The surface of this 2Fe-2S ferredoxin from Cytophagales poses a problem of mixed chemistry. An exposed tyrosine lies among acidic, basic and amide side chains, so a nanobody must reconcile nonpolar packing with the needs of charged groups that are costly to strip of water. All the structures and outcomes described here were computed, and none was measured in an experiment.

Target sequence: MPKITIKNLNNQEVDLYDPNKSVLQHLGEAYIDWMQACGGKGRCTTCAMVVHNGTQYLNVLTAAEEKFKNLGRLNSNQRLACQCVASGDIVISTPEKYQLPHVNYSDN

Starting nanobody: EVQLVESGGGLVQPGGSLRLSCAASGRTSSINAMAWFRQAPGQEREFVAGIKWRGSGILYADSVRGRFTNSRDNSKNTLYLQMNSLRAEDTAVYYCAATTRIRIRNPRREESYDYWGQGTLVTVSS

This is the structural model for those sequences.
Amino acid sequence: MPKITIKNLNNQEVDLYDPNKSVLQHLGEAYIDWMQACGGKGRCTTCAMVVHNGTQYLNVLTAAEEKFKNLGRLNSNQRLACQCVASGDIVISTPEKYQLPHVNYSDN
Amino acid sequence: EVQLVESGGGLVQPGGSLRLSCAASGRTSSINAMAWFRQAPGQEREFVAGIKWRGSGILYADSVRGRFTNSRDNSKNTLYLQMNSLRAEDTAVYYCAATTRIRIRNPRREESYDYWGQGTLVTVSS
């Protein structure tokens, strides 16, 4: 079973059990708090994730991601969790500027 | 060290309602998530609903979304399942489950839960 590893949440692992659900949906269904100001609709960048490993398992950039990348609002090492479906193991982290105040992030 | 006791099962006609309760005792301050599973005869145990014990996470199986409501009362250490619009296919033994694990890979999997009740039978019969 493919998995998400979240480096800055103490390497917490989340199963990717449904190939039709986004990374953001899997995070929410594992009780992981993740910023999503637009509700995961691709109209903001707050669901961004830094992808450390497994980029080859993610779908191609969506139109929403291309738009924000062209505007300089999505970094080259980032994807929008609401726009991504993963077919293999990925390693991600929560970008610093989208970290939630009630969550205890780790330094790894 | 966590004990779970379900109650509220019974016989109900299709379209009817039941409310299940699961009372937790023992080291309840260590509980991080709870869930309802069910098992019909000849079927594997399946996820029904889950809840983060602190915070706002609530999950439903697609087959029950919109009909069942999962809720908790932390002051009573009790998990509830309000079941409305019951159908014959909802007939099963319903189990309450809990985990004290801080990291839960998949709250929909029975392997994520270490503590289980004995179950309460729900029969939906015309």

Numbering is sequential along each chain and follows no antibody scheme. Substitutions were made in the binder, each trial starting from and being compared with the parent, the best design up to that point.

## Trial 1: Ile51Val

Ile51, in CDR2, made a backbone hydrogen bond to target Tyr31. Shortening it to valine was predicted to be harmless, and the parent was retained. Val51 kept the bond, which probably did not depend on side-chain length.

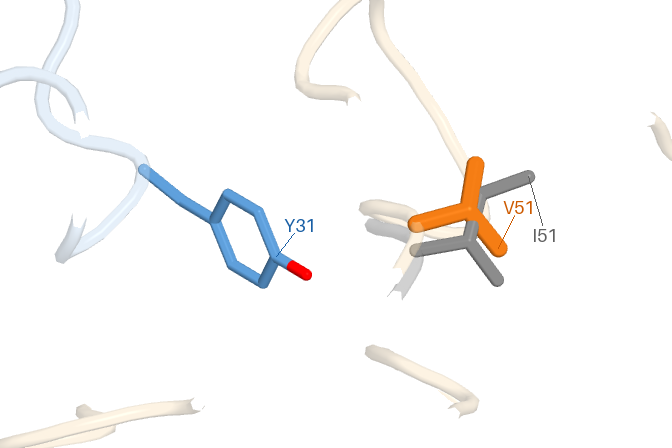
Ile51Val beside target Tyr31, with the old side chain gray, the new one orange and target residues blue. Throughout, dashed lines are the polar contacts of just the one model drawn; a bond that most other predictions lack is treated as absent in the text.

## Trial 2: Leu59Pro

Leu59, also in CDR2, rested against target Glu29 and Tyr31. With proline in its place, predicted binding was far weaker, and no reliable pose emerged. Proline has less reach and no amide hydrogen, so it may have disturbed both packing and backbone.

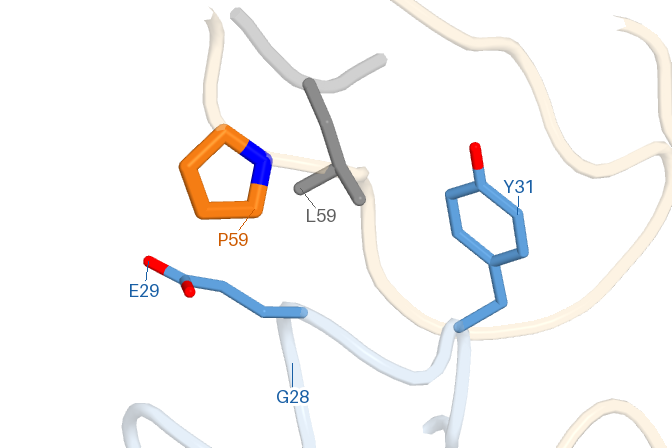
Leu59Pro overlaid on the parent's pose, near target Glu29 and Tyr31.

## Trial 3: Gly57Asn and Ile104Leu

Gly57 in CDR2 only grazed target Tyr31, while Ile104 in CDR3 brushed target Gln12, Glu13, Ala30 and Tyr31. The modelled interface improved, and this variant became the parent. Asn57 and Leu104 both packed against Tyr31, suggesting that fuller enclosure of the ring helped, although their contributions could not be separated.

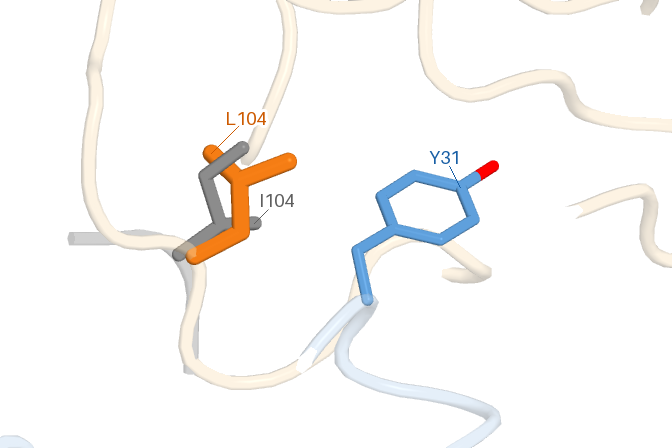
Ile104Leu beside target Tyr31.

## Trial 4: Ile51Val and Leu59Pro

These substitutions were next combined, replacing the isoleucine whose backbone bonded to target Tyr31 and the leucine lying on target Glu29 and Tyr31. Computed binding fell steeply, leaving no credible pose. The earlier single substitutions pointed to proline as the likely cause.

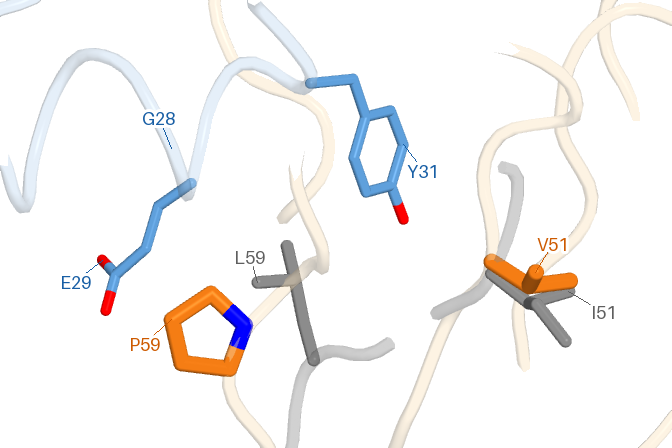
Ile51Val and Leu59Pro overlaid on the parent's pose, near target Glu29 and Tyr31.

## Trial 5: Gly50Arg and Ile51Asp

Gly50 had marginal contact with target Tyr31, next to the backbone bond from Ile51. Making both positions charged was predicted to be very harmful. The binder could not be placed confidently, perhaps because there was little room for bulk or charge here.

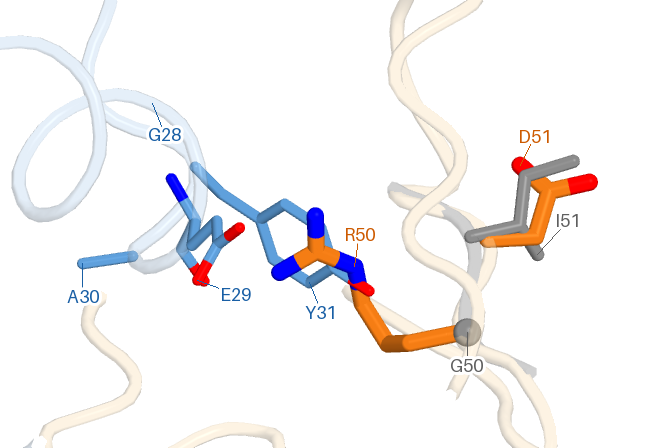
Gly50Arg and Ile51Asp overlaid on the parent's pose, near target Glu29 and Tyr31.

## Trial 6: Asn32Phe

Asn32, in CDR1, had no consistent contact with the target. Phenylalanine was predicted to strengthen binding greatly, and the variant became the parent. Phe32 packed against target Tyr31, plausibly covering ring surface that the smaller, polar asparagine had left open. This outweighed any repulsion from binder Arg105 lying near target Lys3.

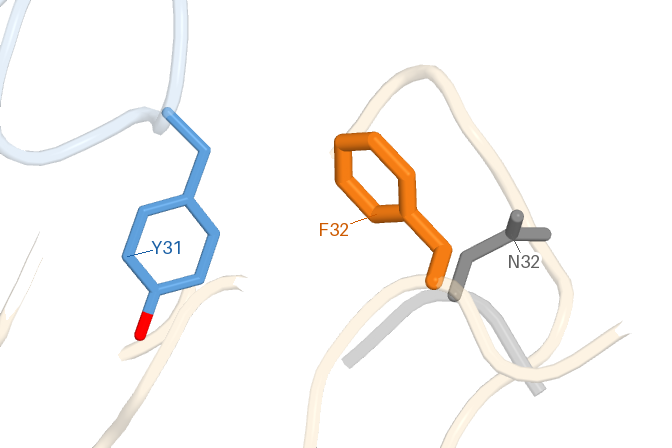
Asn32Phe beside target Tyr31.

## Trial 7: Leu59Ile and Arg103Tyr

Leu59 contacted target Glu29 and Tyr31, and Arg103 in CDR3 lay along target Asn10 and Gln12. Computed binding went down when both were replaced. Ile59 and Tyr103 kept those partners, and the tyrosine added a hydrogen bond to Asn10, so the contacts did not explain the decline.

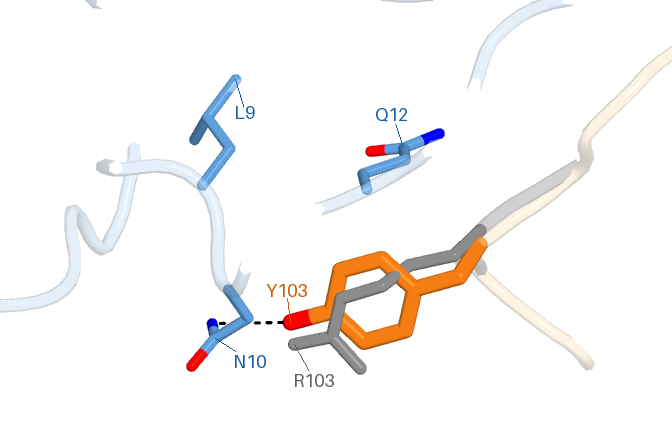
Arg103Tyr among target Leu9, Asn10 and Gln12.

## Trial 8: Arg108Lys

Arg108, in CDR3, formed a salt bridge with target Glu29, packed and hydrogen-bonded with target Tyr17, and sat near the like charge of target Lys21. Lysine left predicted binding essentially unchanged, and the parent stood. Lys108 lost Tyr17, which binder Asn106 now touched, but kept the salt bridge, suggesting that either cation could serve.

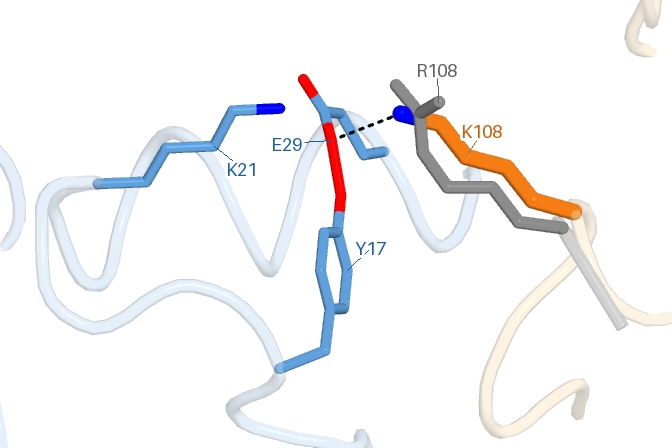
Arg108Lys among target Tyr17, Lys21 and Glu29.

## Trial 9: Arg103Tyr

Arg103, the neighbor of target Asn10 and Gln12, was now changed to tyrosine alone. The modelled interface deteriorated. Tyr103 packed on target Gln12 and Ile32, and binder Leu104 lost a backbone hydrogen bond to Gln12. A rigid ring may have suited this polar patch less well than flexible arginine, which could also account for trial 7.

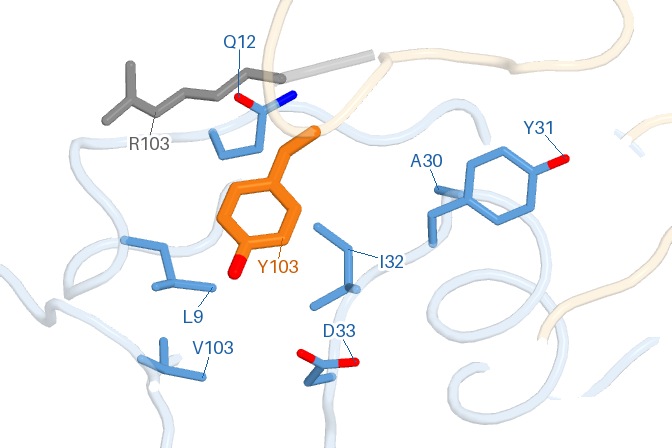
Arg103Tyr near target Leu9, Gln12 and Ile32.

## Trial 10: Leu104Val and Arg105Ile

Leu104 packed on target Tyr31 and bonded through its backbone to target Gln12. Arg105 formed salt bridges with target Glu13 and Asp15, and a backbone-to-backbone hydrogen bond with Asp15. Predicted binding was much weaker after the double substitution. Val104 only skimmed Gln12 and Ala30, and Ile105 merely rested on Asp15, so lost packing and lost charge pairing may both have contributed.

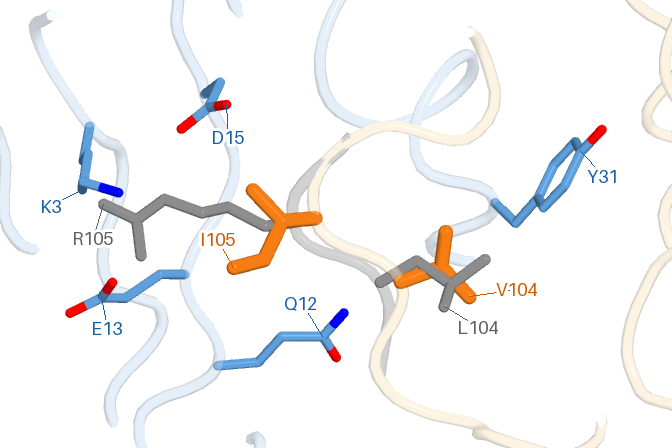
Leu104Val and Arg105Ile near target Gln12, Glu13, Asp15 and Tyr31.

## Trial 11: Met34Trp and Arg105Trp

Met34 in CDR1 scarcely reached target Tyr31, whereas Arg105 paired with target Glu13 and Asp15. Tryptophan at both positions was predicted to weaken binding severely. No dependable pose remained. The charge pairing was necessarily absent, and Trp34 may also have crowded the nanobody core.

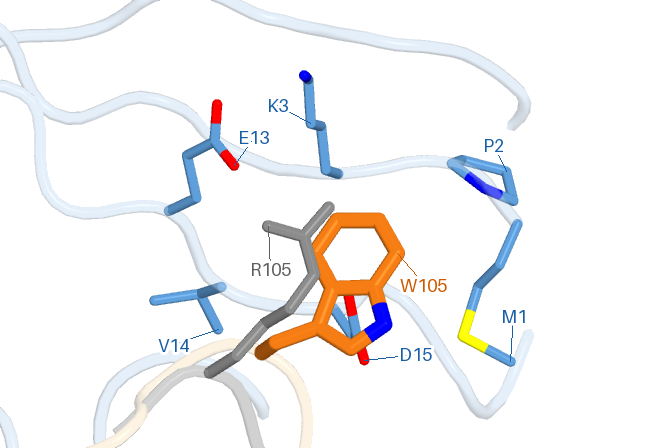
Arg105Trp overlaid on the parent's pose, near target Glu13 and Asp15.

## Trial 12: Leu104Thr and Arg105Pro

These substitutions replaced the leucine contacting target Gln12 and Tyr31 and the arginine bridging target Glu13 and Asp15. Computed binding dropped sharply. Thr104 made only glancing contacts, and binder Arg103 slipped off Gln12. Pro105 retained a backbone bond to Asp15, which apparently could not make up for the missing side-chain interactions.

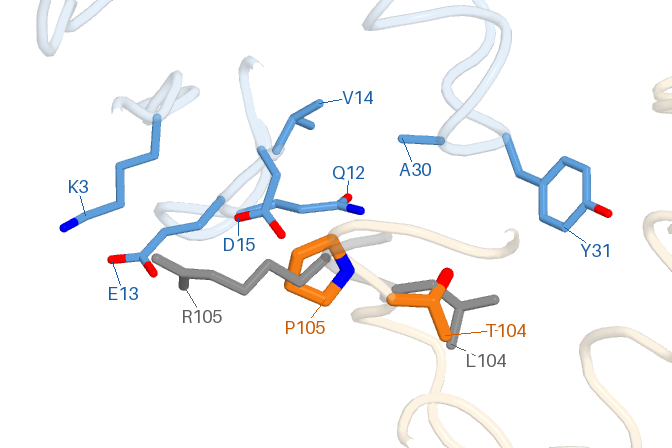
Leu104Thr and Arg105Pro near target Gln12, Glu13, Asp15 and Tyr31.

## Trial 13: Asn57Tyr and Leu104Trp

Asn57 and Leu104 both bordered target Tyr31, and Asn57 also hydrogen-bonded to the backbone of target Gly28. With aromatic replacements, the modelled interface deteriorated badly, and the pose became uncertain. Either ring may have overfilled the space around Tyr31.

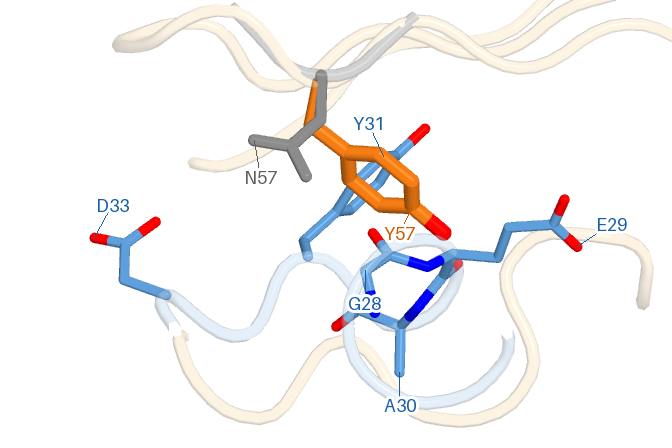
Asn57Tyr overlaid on the parent's pose, near target Gly28 and Tyr31.

## Trial 14: Arg105Tyr

Here only Arg105, the partner of target Glu13 and Asp15, was replaced. Tyrosine was predicted to be highly harmful, and no trustworthy pose was found. Every uncharged replacement tried at this position had accompanied a large loss, and this isolated case suggested that the acidic pair needed a cation.

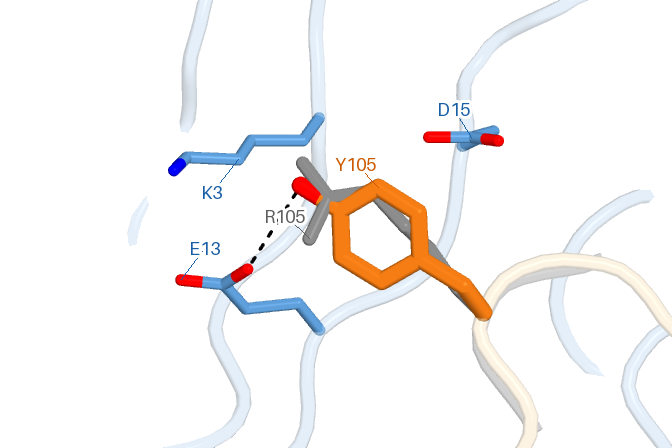
Arg105Tyr near target Lys3, Glu13 and Asp15.

## Trial 15: Ala33Leu and Lys52Met

Binder Ala33 and Lys52 both packed on target Tyr31. Lys52 also bonded to its backbone and formed a salt bridge with target Asp33. The pair of substitutions left predicted binding far weaker, with no settled pose. Methionine could supply neither polar interaction, and leucine may have been too large.

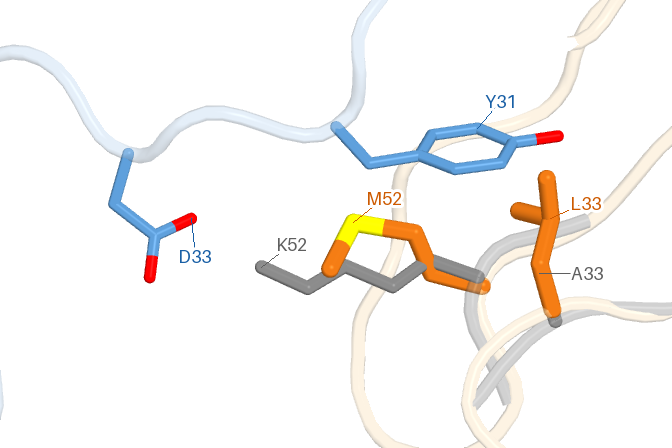
Ala33Leu and Lys52Met overlaid on the parent's pose, near target Tyr31 and Asp33.

## Trial 16: Gly50Pro and Lys52Arg

Gly50 lightly touched target Tyr31, and Lys52 engaged both Tyr31 and target Asp33. Computed binding went down greatly, and the binder's placement was unreliable. Charge was conserved, so backbone strain from proline or the bulkier head of arginine may have been responsible.

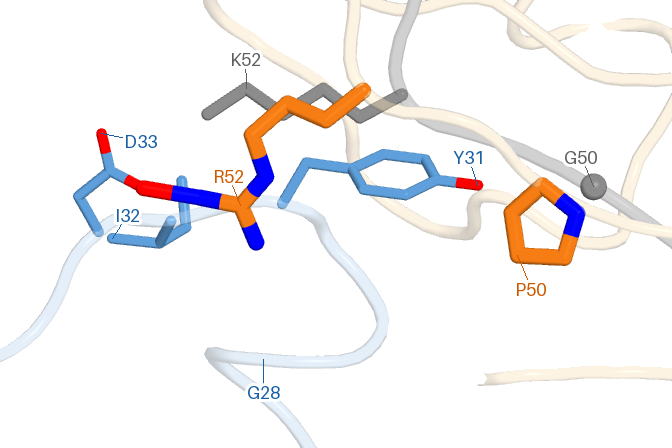
Gly50Pro and Lys52Arg near target Tyr31 and Asp33.

## Trial 17: Leu59Val

Leu59, against target Glu29 and Tyr31, was shortened to valine. Predicted binding hardly changed, and the parent was kept. Val59 preserved both contacts, so proline's earlier effect probably arose from backbone geometry more than size. Binder Leu104 lost its bond to target Gln12 without evident cost, making that loss a doubtful explanation for trial 9.

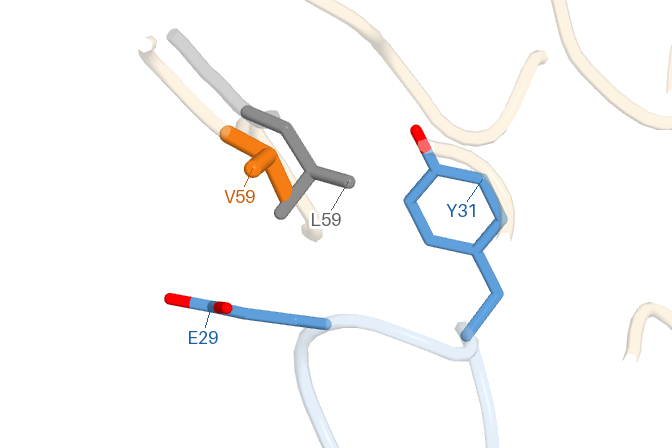
Leu59Val beside target Glu29 and Tyr31.

## Trial 18: Asn57Ile and Asn106Val

Asn57 contacted target Gly28 and Tyr31, and Asn106 in CDR3 rested on target Asp15. Making both hydrophobic was predicted to weaken binding drastically, and no convincing pose resulted. Isoleucine could not reproduce the hydrogen bond to Gly28, and valine may have suited the neighboring carboxylate poorly.

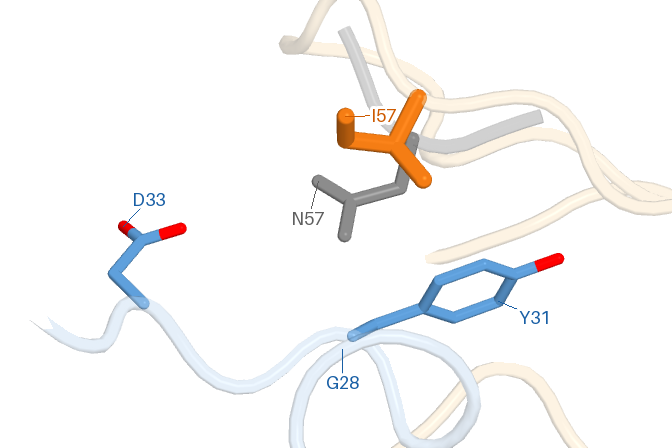
Asn57Ile overlaid on the parent's pose, near target Gly28 and Tyr31.

## Trial 19: Gly50Thr and Arg103Phe

Gly50 lay at the fringe of target Tyr31, and Arg103 packed on target Asn10 and Gln12. The modelled interface deteriorated greatly. Thr50 gained packing and hydrogen bonds with Tyr31, but binder Leu104 lost its packing on that ring, and Phe103 kept only Gln12. The added contacts may have displaced better ones, though neither substitution was tested alone.

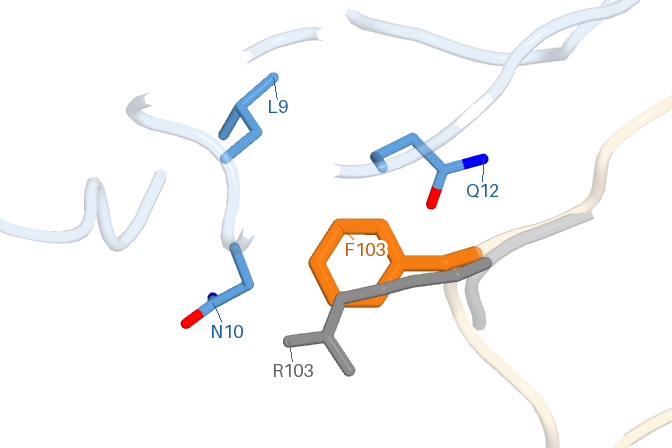
Arg103Phe among target Leu9, Asn10 and Gln12.

## The resulting design

The best design came from trial 6 and carried Asn32Phe, Gly57Asn and Ile104Leu. Its predicted binding was far stronger than that of the starting nanobody, and its interface was modelled with moderate confidence.

Final nanobody: EVQLVESGGGLVQPGGSLRLSCAASGRTSSIFAMAWFRQAPGQEREFVAGIKWRGSNILYADSVRGRFTNSRDNSKNTLYLQMNSLRAEDTAVYYCAATTRIRLRNPRREESYDYWGQGTLVTVSS

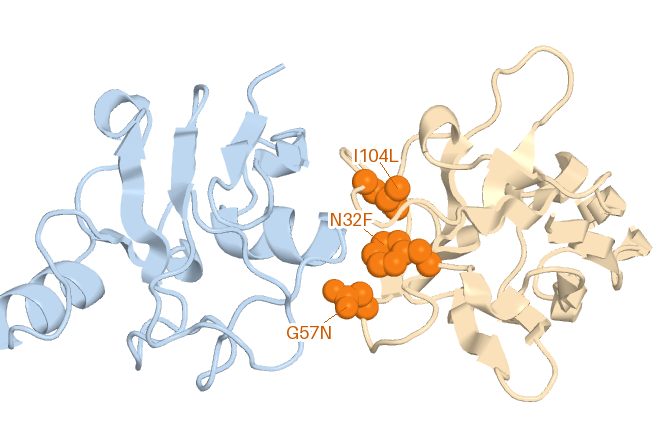
The final complex, with the target pale blue, the binder pale orange and side chains differing from the start as orange spheres.

Above all, the predictions favored enclosing target Tyr31, using binder Phe32, Ala33, Lys52, Asn57, Leu59, Leu104 and Pro107. An aromatic ring at position 32 gave the clearest gain, while positions 51 and 59 each tolerated valine. Around this center, they favored cations facing the target's acids: Arg105 for Glu13 and Asp15, Lys52 for Asp33, and arginine or lysine at 108 for Glu29. Arginine was also preferred at 103, beside target Asn10 and Gln12.

The predictions argued against proline at 59, aromatic residues at 103 and loss of the charge at 105. On the weaker evidence of paired substitutions, they also favored keeping Gly50, Lys52, Asn57 and Leu104, and avoiding extra bulk at binder positions 33 and 34.